Changing a nanobody against a SAP domain-containing protein

The target is a SAP domain-containing protein from Attini: METLGQIGPVADKIRTSSRPAVYALYRLIFEKEGDRTSRRQLRGFRGFDFNDASDEYGGKLEYAAVFSIGDLTSMCNILGLDYTGSKEELRQRIIRALMNIGT

The starting nanobody, numbered sequentially like the target: EVQLVESGGGLVQPGGSLRLSCAASGFDFKYYGISWVRQAPGKGLEWVSYITGNGGIINYADSVKGRFTISRDNSKNTLYLQMNSLRAEDTASYYCARGPYDLSYLSVWGQGTLVTVSS

Co-folded model of the target and the binder:
Amino acid sequence: METLGQIGPVADKIRTSSRPAVYALYRLIFEKEGDRTSRRQLRGFRGFDFNDASDEYGGKLEYAAVFSIGDLTSMCNILGLDYTGSKEELRQRIIRALMNIGT
Amino acid sequence: EVQLVESGGGLVQPGGSLRLSCAASGFDFKYYGISWVRQAPGKGLEWVSYITGNGGIINYADSVKGRFTISRDNSKNTLYLQMNSLRAEDTASYYCARGPYDLSYLSVWGQGTLVTVSS
């Protein structure tokens, strides 16, 4: 299983992106406030171990509604994803990409 | 059936305290963030507080910060709101609802429990 840190472009963006952008992605993934360890924890993240029919997906999707479109755009930029579309499209795109790291 | 059921409302004097409970069933509670929302008589809905499924992030409306405490016990599928230093303006029906603090994203609502703060 690949980690985010094993995907060269993603690892580079985790290193170089602003603290607010990194912390937004960290909050989405871990549901905790960011700190000095956030970039390291992001690099080690192996993806969500759930599918899009699960309560885990449903809960994550609902939680993702707290993020601004600017935060969601920043997450897409870090993850190398298309950052056009509606807020709902961005939420789903980010979560599904994190379910399928390296694909 | 997905359900949320509030309890613990009642009549209390200003400065008093109450603890509200919200019992969840029909879904896997620990994966969902839950809000408290209130509606004063004749007024619109006001979001009060939110807690993530794992309890790692908590938010409060400015009107209740320092007086109210949200918590959850995932082993009991129960959400709580501890209300201290109650004021007349806290008089409202209190609802728990699944979702974050943007009211447009709230789903699955309880029936509400009435809190009356009056001398």

All structures and effects on binding described here were predicted by computer, and none was measured at the bench.

The first candidate was T52Q, in CDR2, where the threonine rested against target Y63. The modelled interface deteriorated sharply, and the nanobody could not be placed with confidence. A short, branched side chain may fit beside that ring where a longer, flexible amide does not.

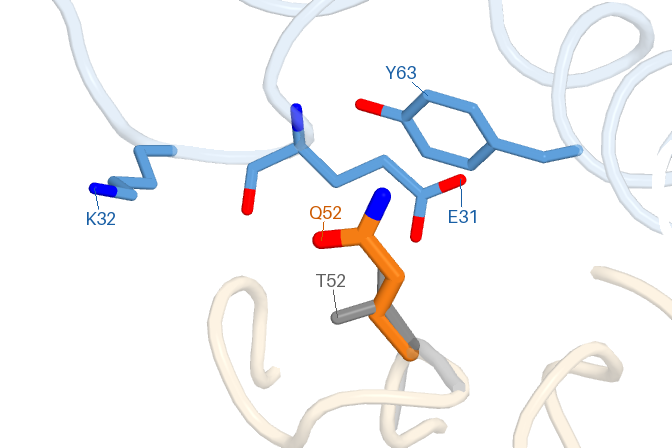
T52Q laid onto the earlier pose near target E31, K32 and Y63, with the old side chain gray, the new one orange and target residues blue. Each close-up shows one of several predicted models, with close polar atoms joined by dashes; the description keeps to bonds found in a majority of the models.

R98S+P100R changed CDR3, where R98 formed a salt bridge with target E62 and P100 lay against target V66. The result was a large predicted loss, with no reliable pose. The pair removed a charge partner and a rigid, nonpolar residue together, and either could have mattered.

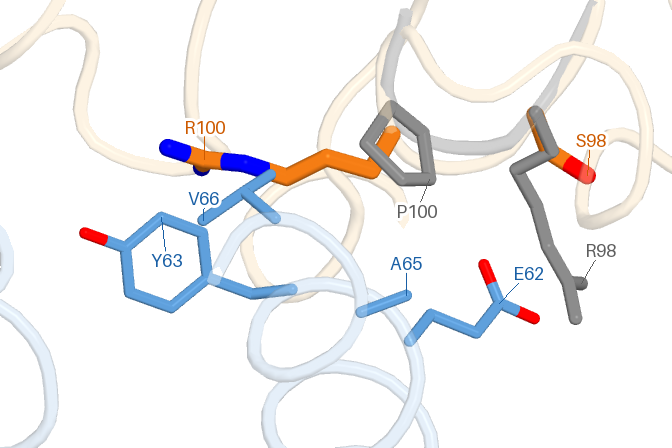
R98S+P100R laid onto the earlier pose near target E62, Y63, A65 and V66.

Next came D28L+I57F. In CDR1, D28 leaned on target D55 and made a backbone hydrogen bond to it, despite their like charges, while I57 in CDR2 nestled against target R27, E31 and K32. Predicted affinity decreased. L28 still touched D55 but lacked the hydrogen bond, and F57 met R27 and E33, with a backbone hydrogen bond to E31. Any relief from charge repulsion was apparently outweighed by the missing bond or the altered packing.

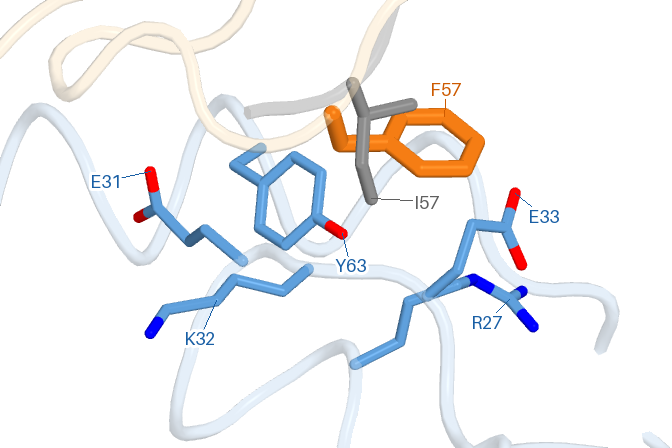
I57F with target R27, E31, K32, E33 and Y63.

G56E added a side chain to a CDR2 glycine that only grazed target E31 and K32. This was expected to help, and it became the best design so far. The new glutamate lay against K32, and binder N54 shifted its hydrogen bond from the backbone of target F30 to that of E31. An acid beside a lysine is a reasonable match, though no salt bridge appeared, so the added packing may explain the benefit.

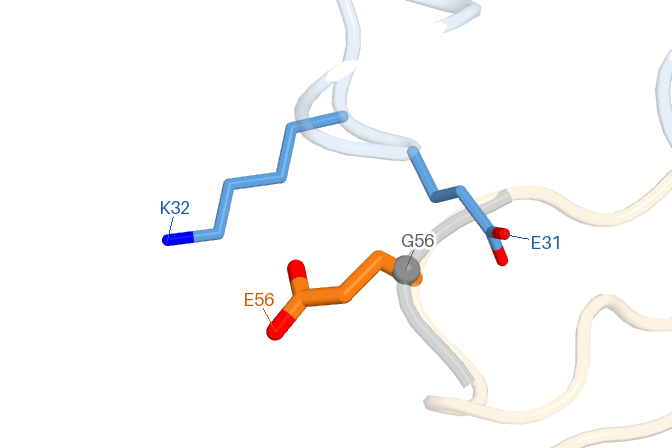
G56E with target E31 and K32.

With G56E carried forward, Y50N+G99P altered two lightly engaged residues: Y50 in CDR2 brushed target Y63 and V66, and G99 in CDR3 brushed target E62. The pair was predicted to be strongly deleterious, and no dependable complex emerged. Such faint contacts hardly explain that. Proline may have distorted CDR3, or the tyrosine may have been supporting the binding surface.

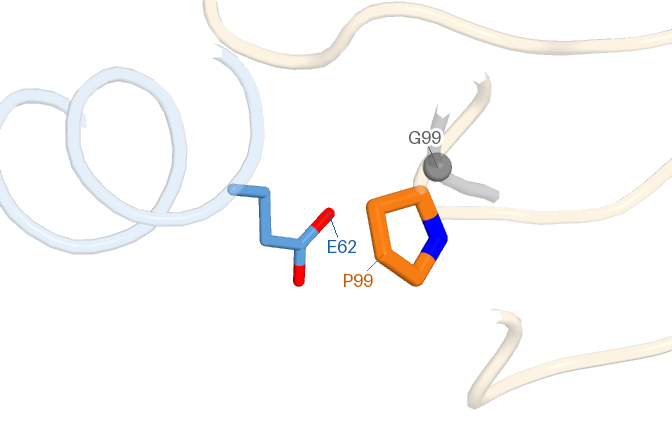
G99P laid onto the earlier pose beside target E62.

R98K kept the positive charge on the residue that paired with target E62. The modelled interface deteriorated. Lysine still made the salt bridge, so the contacts do not account for the difference. Arginine's broader, planar head may also help organize the nanobody's own loops.

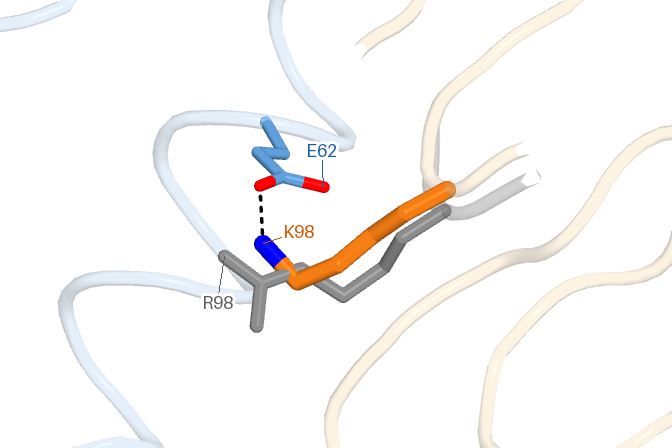
R98K with target E62.

Y31W+Y32W enlarged two CDR1 rings. Binder Y31 sat against target D55 and E56, while binder Y32 hydrogen-bonded to D55 and covered target D55, G58, G59 and E62. Predicted affinity increased, making this the best design so far. The tryptophans kept those contacts, G99 gained a backbone hydrogen bond to E62, and P100 now touched E62 too. The R98 salt bridge disappeared, as did the close approach of D28's charge to D55. Glycines leave a helix face open, which plausibly suits a broad ring, but the credit cannot be divided between the two changes.

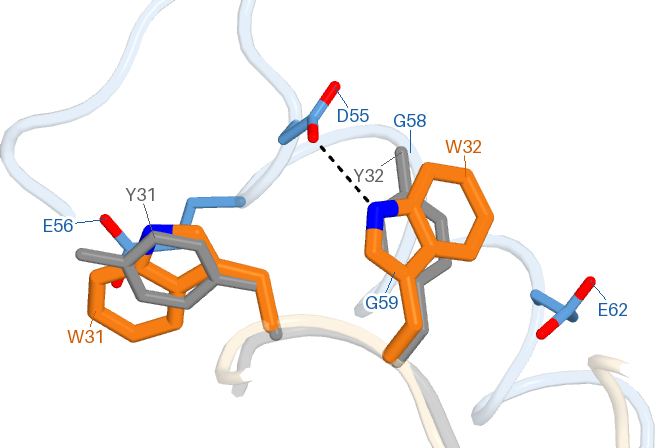
Y31W+Y32W with target D55, E56, G58, G59 and E62.

On that background, Y101L replaced a CDR3 tyrosine that rested on target V66 and hydrogen-bonded to its backbone. The change was expected to hurt. Leucine made no lasting contact with the target, which suggests that a shorter hydrophobic side chain could not stand in for the tyrosine in this setting.

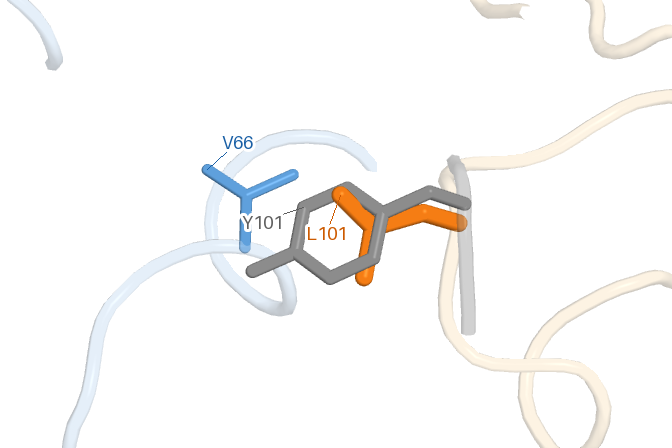
Y101L with target V66.

D28R+Y101T reversed the charge of the residue beside target D55 and shortened the tyrosine lying on V66. This gave a large predicted loss. R28 preserved the backbone hydrogen bond and packing with D55 and added a salt bridge to target E56, while T101 lost touch with the target. The attractive new charge pair was not enough, although which change did the damage is unresolved.

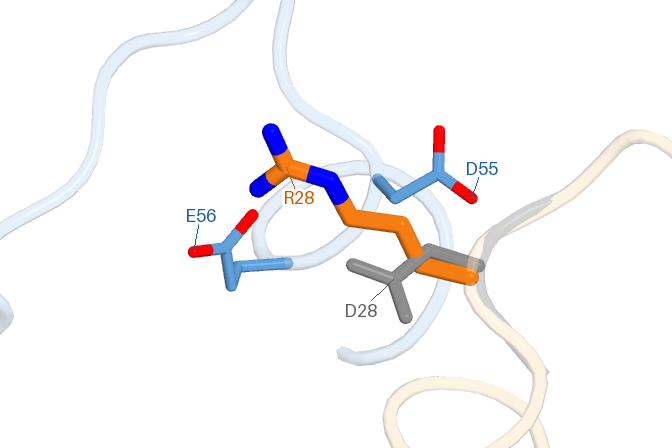
D28R with target D55 and E56.

G53P stiffened CDR2 at a glycine that made only glancing contact with target E31. Predicted affinity fell steeply. The proline settled against E31, but over in CDR3, G99 lost its hydrogen bond to E62. Position 53 may need glycine's small size or backbone freedom for the loops to seat together.

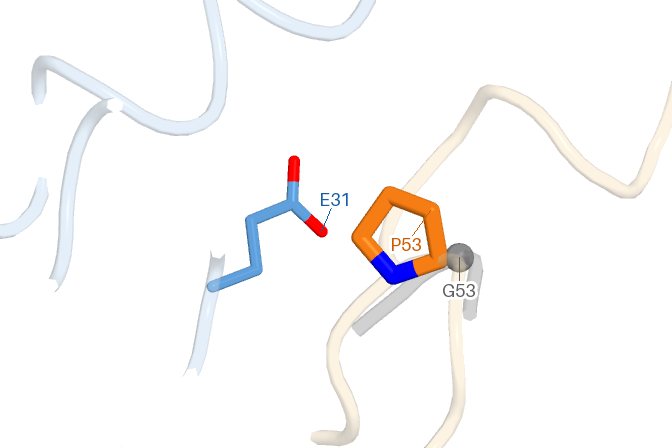
G53P with target E31.

W32Y+Y101G restored the original tyrosine over target D55, G58, G59 and E62, and removed the side chain that reached V66. The combination was predicted to be neutral, and the best design so far stayed as it was. Y32 covered the same patch and added a hydrogen bond to the D55 backbone, while G101 made no stable contact. The R98 salt bridge and the D28 charge clash returned, and the G99 hydrogen bond and P100 packing at E62 were lost. Residue 32 thus seems to influence how CDR3 meets E62. Y101 was dispensable here, perhaps because of that rearrangement or because glycine suits the loop.

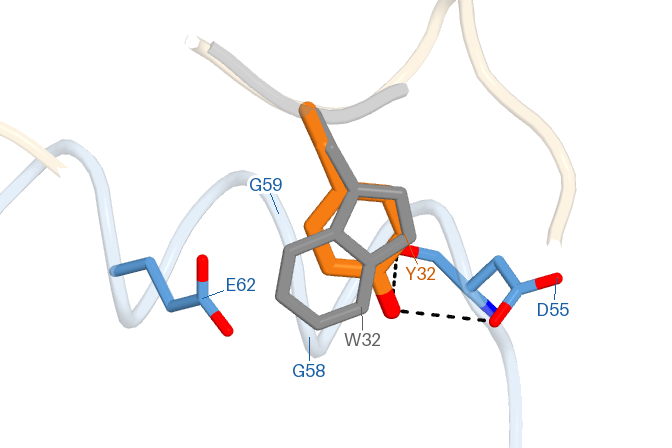
W32Y with target D55, G58, G59 and E62.

I57Y+Y101L put a ring in place of the isoleucine against target R27, E31 and K32, and again exchanged the tyrosine on V66 for leucine. The modelled interface deteriorated badly, leaving the binding position uncertain. Y101L alone had cost less, so the bulky tyrosine at 57 probably added to the harm.

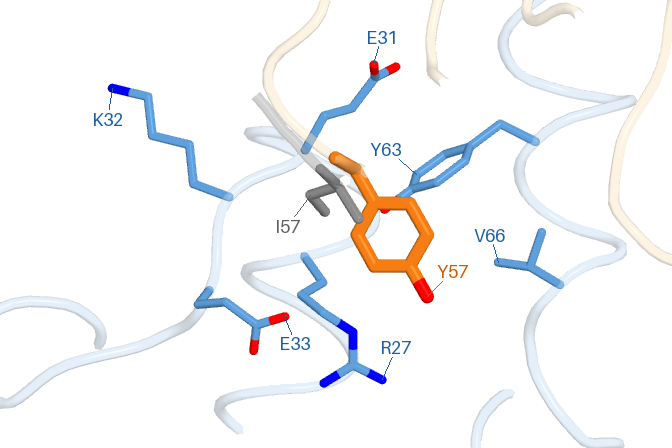
I57Y with target R27, E31, K32, E33, Y63 and V66.

In G99S+Y101F, the changes fell on the glycine whose backbone bonded to target E62 and the tyrosine that bonded to the V66 backbone. They were expected to hurt considerably. S99 only skimmed E62, and F101 still lay on V66 but had no hydroxyl to offer it. Since Y101 had been removed without net cost in another pairing, crowding at 99 is the likelier cause, though it was not isolated.

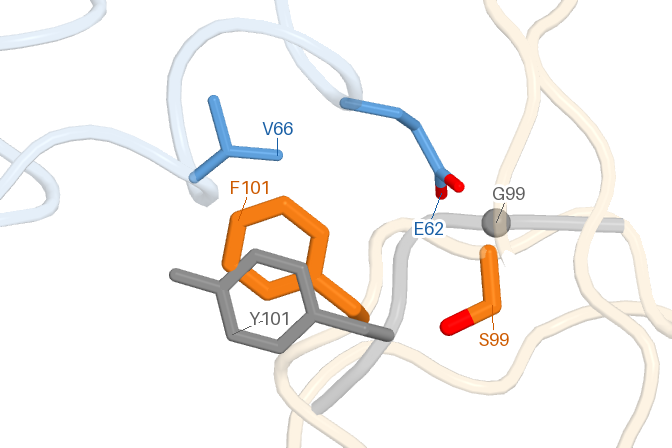
G99S+Y101F with target E62 and V66.

W31R offered a positive charge where the tryptophan lay across the acidic target residues D55 and E56. A large predicted loss followed, with no trustworthy pose. Opposite charges look appealing on paper, but this spot seems to prefer a flat aromatic surface, which both tyrosine and tryptophan supplied.

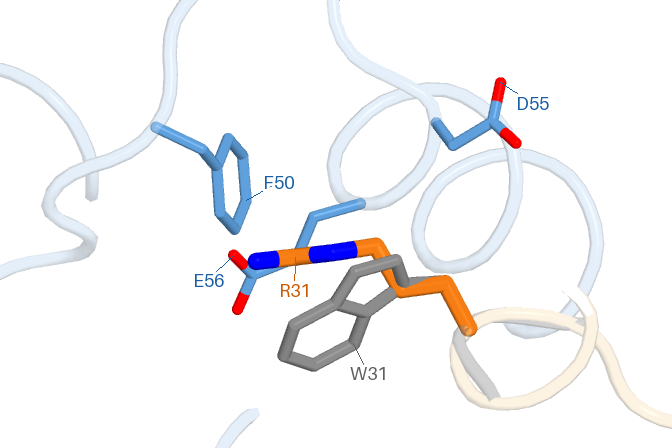
W31R laid onto the earlier pose near target F50, D55 and E56.

Y50A+I57V trimmed two CDR2 residues: Y50, in faint contact with target Y63, and I57, against target R27, E31 and K32. Predicted affinity decreased greatly, and the model found no convincing placement. Both changes removed nonpolar bulk. Taken with the earlier Y50N pair, this hints that Y50 does more than its light contact suggests.

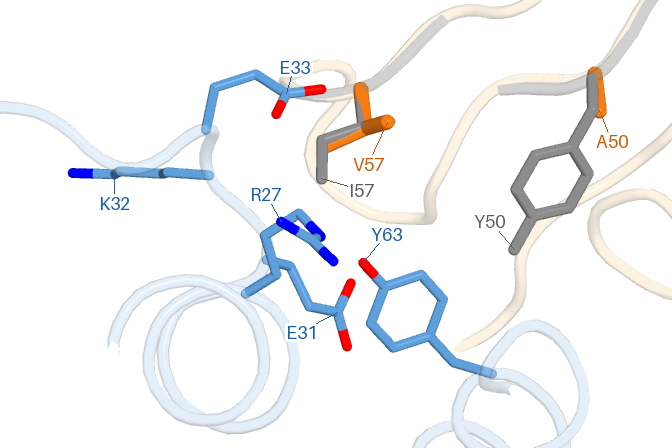
Y50A+I57V laid onto the earlier pose near target R27, E31, K32, E33 and Y63.

I34M+Y105D combined a CDR1 residue that had no consistent target contact with a CDR3 tyrosine resting on target A65. The pair was predicted to be beneficial and became the best design so far. M34 remained out of contact, D105 still touched A65, and binder S107 gained a hydrogen bond to E62. The smaller aspartate may have let CDR3 settle closer, or methionine may have adjusted the packing beneath the loops.

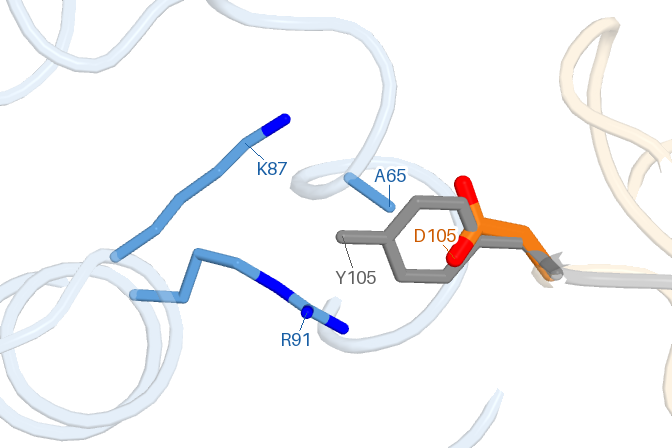
Y105D with target A65, K87 and R91.

Building on that design, I57D placed an acid where isoleucine met target R27, E31 and K32. It was predicted to be highly deleterious, and no well-defined pose remained. Despite the two basic neighbors, isoleucine was probably using the nonpolar stems of these long side chains. Aspartate would give up that packing and might also be repelled by E31.

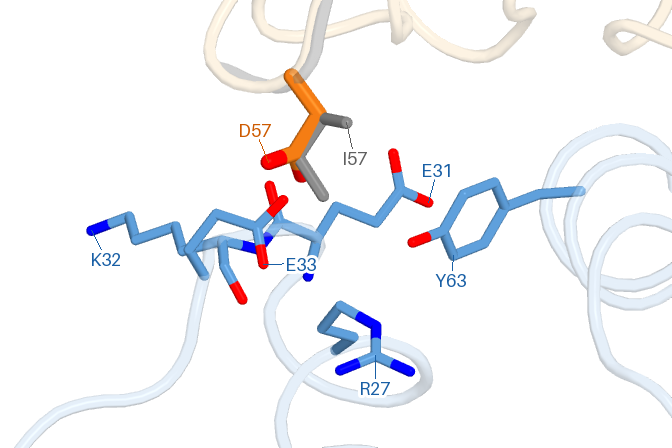
I57D laid onto the earlier pose near target R27, E31, K32, E33 and Y63.

G53R+D105P changed the glycine skirting target E31 and the aspartate on target A65. The modelled interface deteriorated markedly. R53 made a salt bridge with E31 and a hydrogen bond to the backbone of target E56, but also pressed against the like-charged target K60. P105 left the target, and although Y50 now met V66, Y101 came away from it and S107 lost its bond to E62. Either the crowding at 53 or the proline in CDR3 could have been responsible.

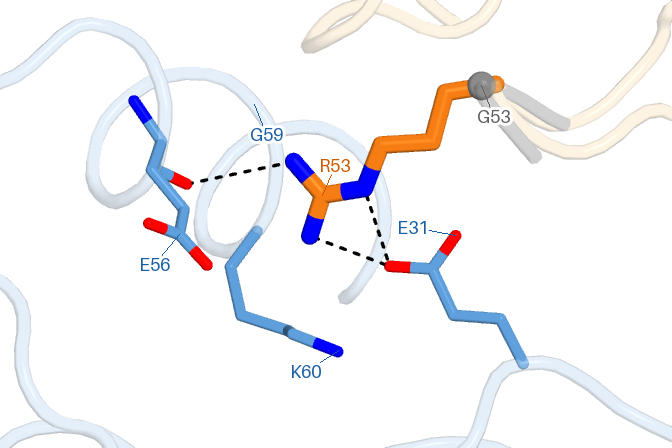
G53R with target E31, E56, G59 and K60.

The best design overall carried Y31W+Y32W+I34M+G56E+Y105D, a large predicted gain over the start with a confidently modelled interface: EVQLVESGGGLVQPGGSLRLSCAASGFDFKWWGMSWVRQAPGKGLEWVSYITGNGEIINYADSVKGRFTISRDNSKNTLYLQMNSLRAEDTASYYCARGPYDLSDLSVWGQGTLVTVSS

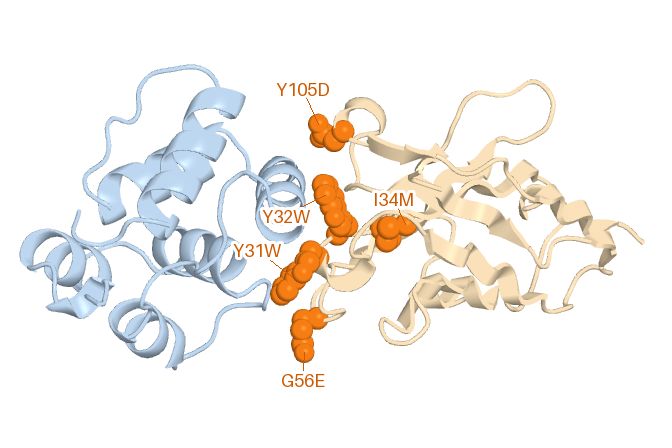
The final complex, with the target pale blue, the binder pale orange and the side chains that differ from the start as orange spheres.

Along the target helix from D55 to E62, the predictions favor aromatic residues at binder positions 31 and 32, with tryptophan at both in the best design and D28 hydrogen-bonding through its backbone alongside. Target E62 is served by the G99 backbone, P100 and S107. Arginine is preferred to lysine at 98, even though its salt bridge is absent from the final model. Further along, the favored arrangement has Y50 and the compact T52 on target Y63, P100 and Y101 on V66, and D105 on A65, though the need for Y101 depends on context.

At target R27 and the loop around E31 and K32, the predictions favor isoleucine at binder 57, glutamate at 56 against K32, and N54 bonding to the backbone of F30 and E31. They argue against replacing the glycines at 53 and 99 or putting a ring at 57, although much of that evidence comes from paired changes. They also warn against trading good packing for a complementary charge, as W31R and I57D did. On this highly charged surface, the modelled interface seems to depend more on fit and hydrogen bonding than on added salt bridges.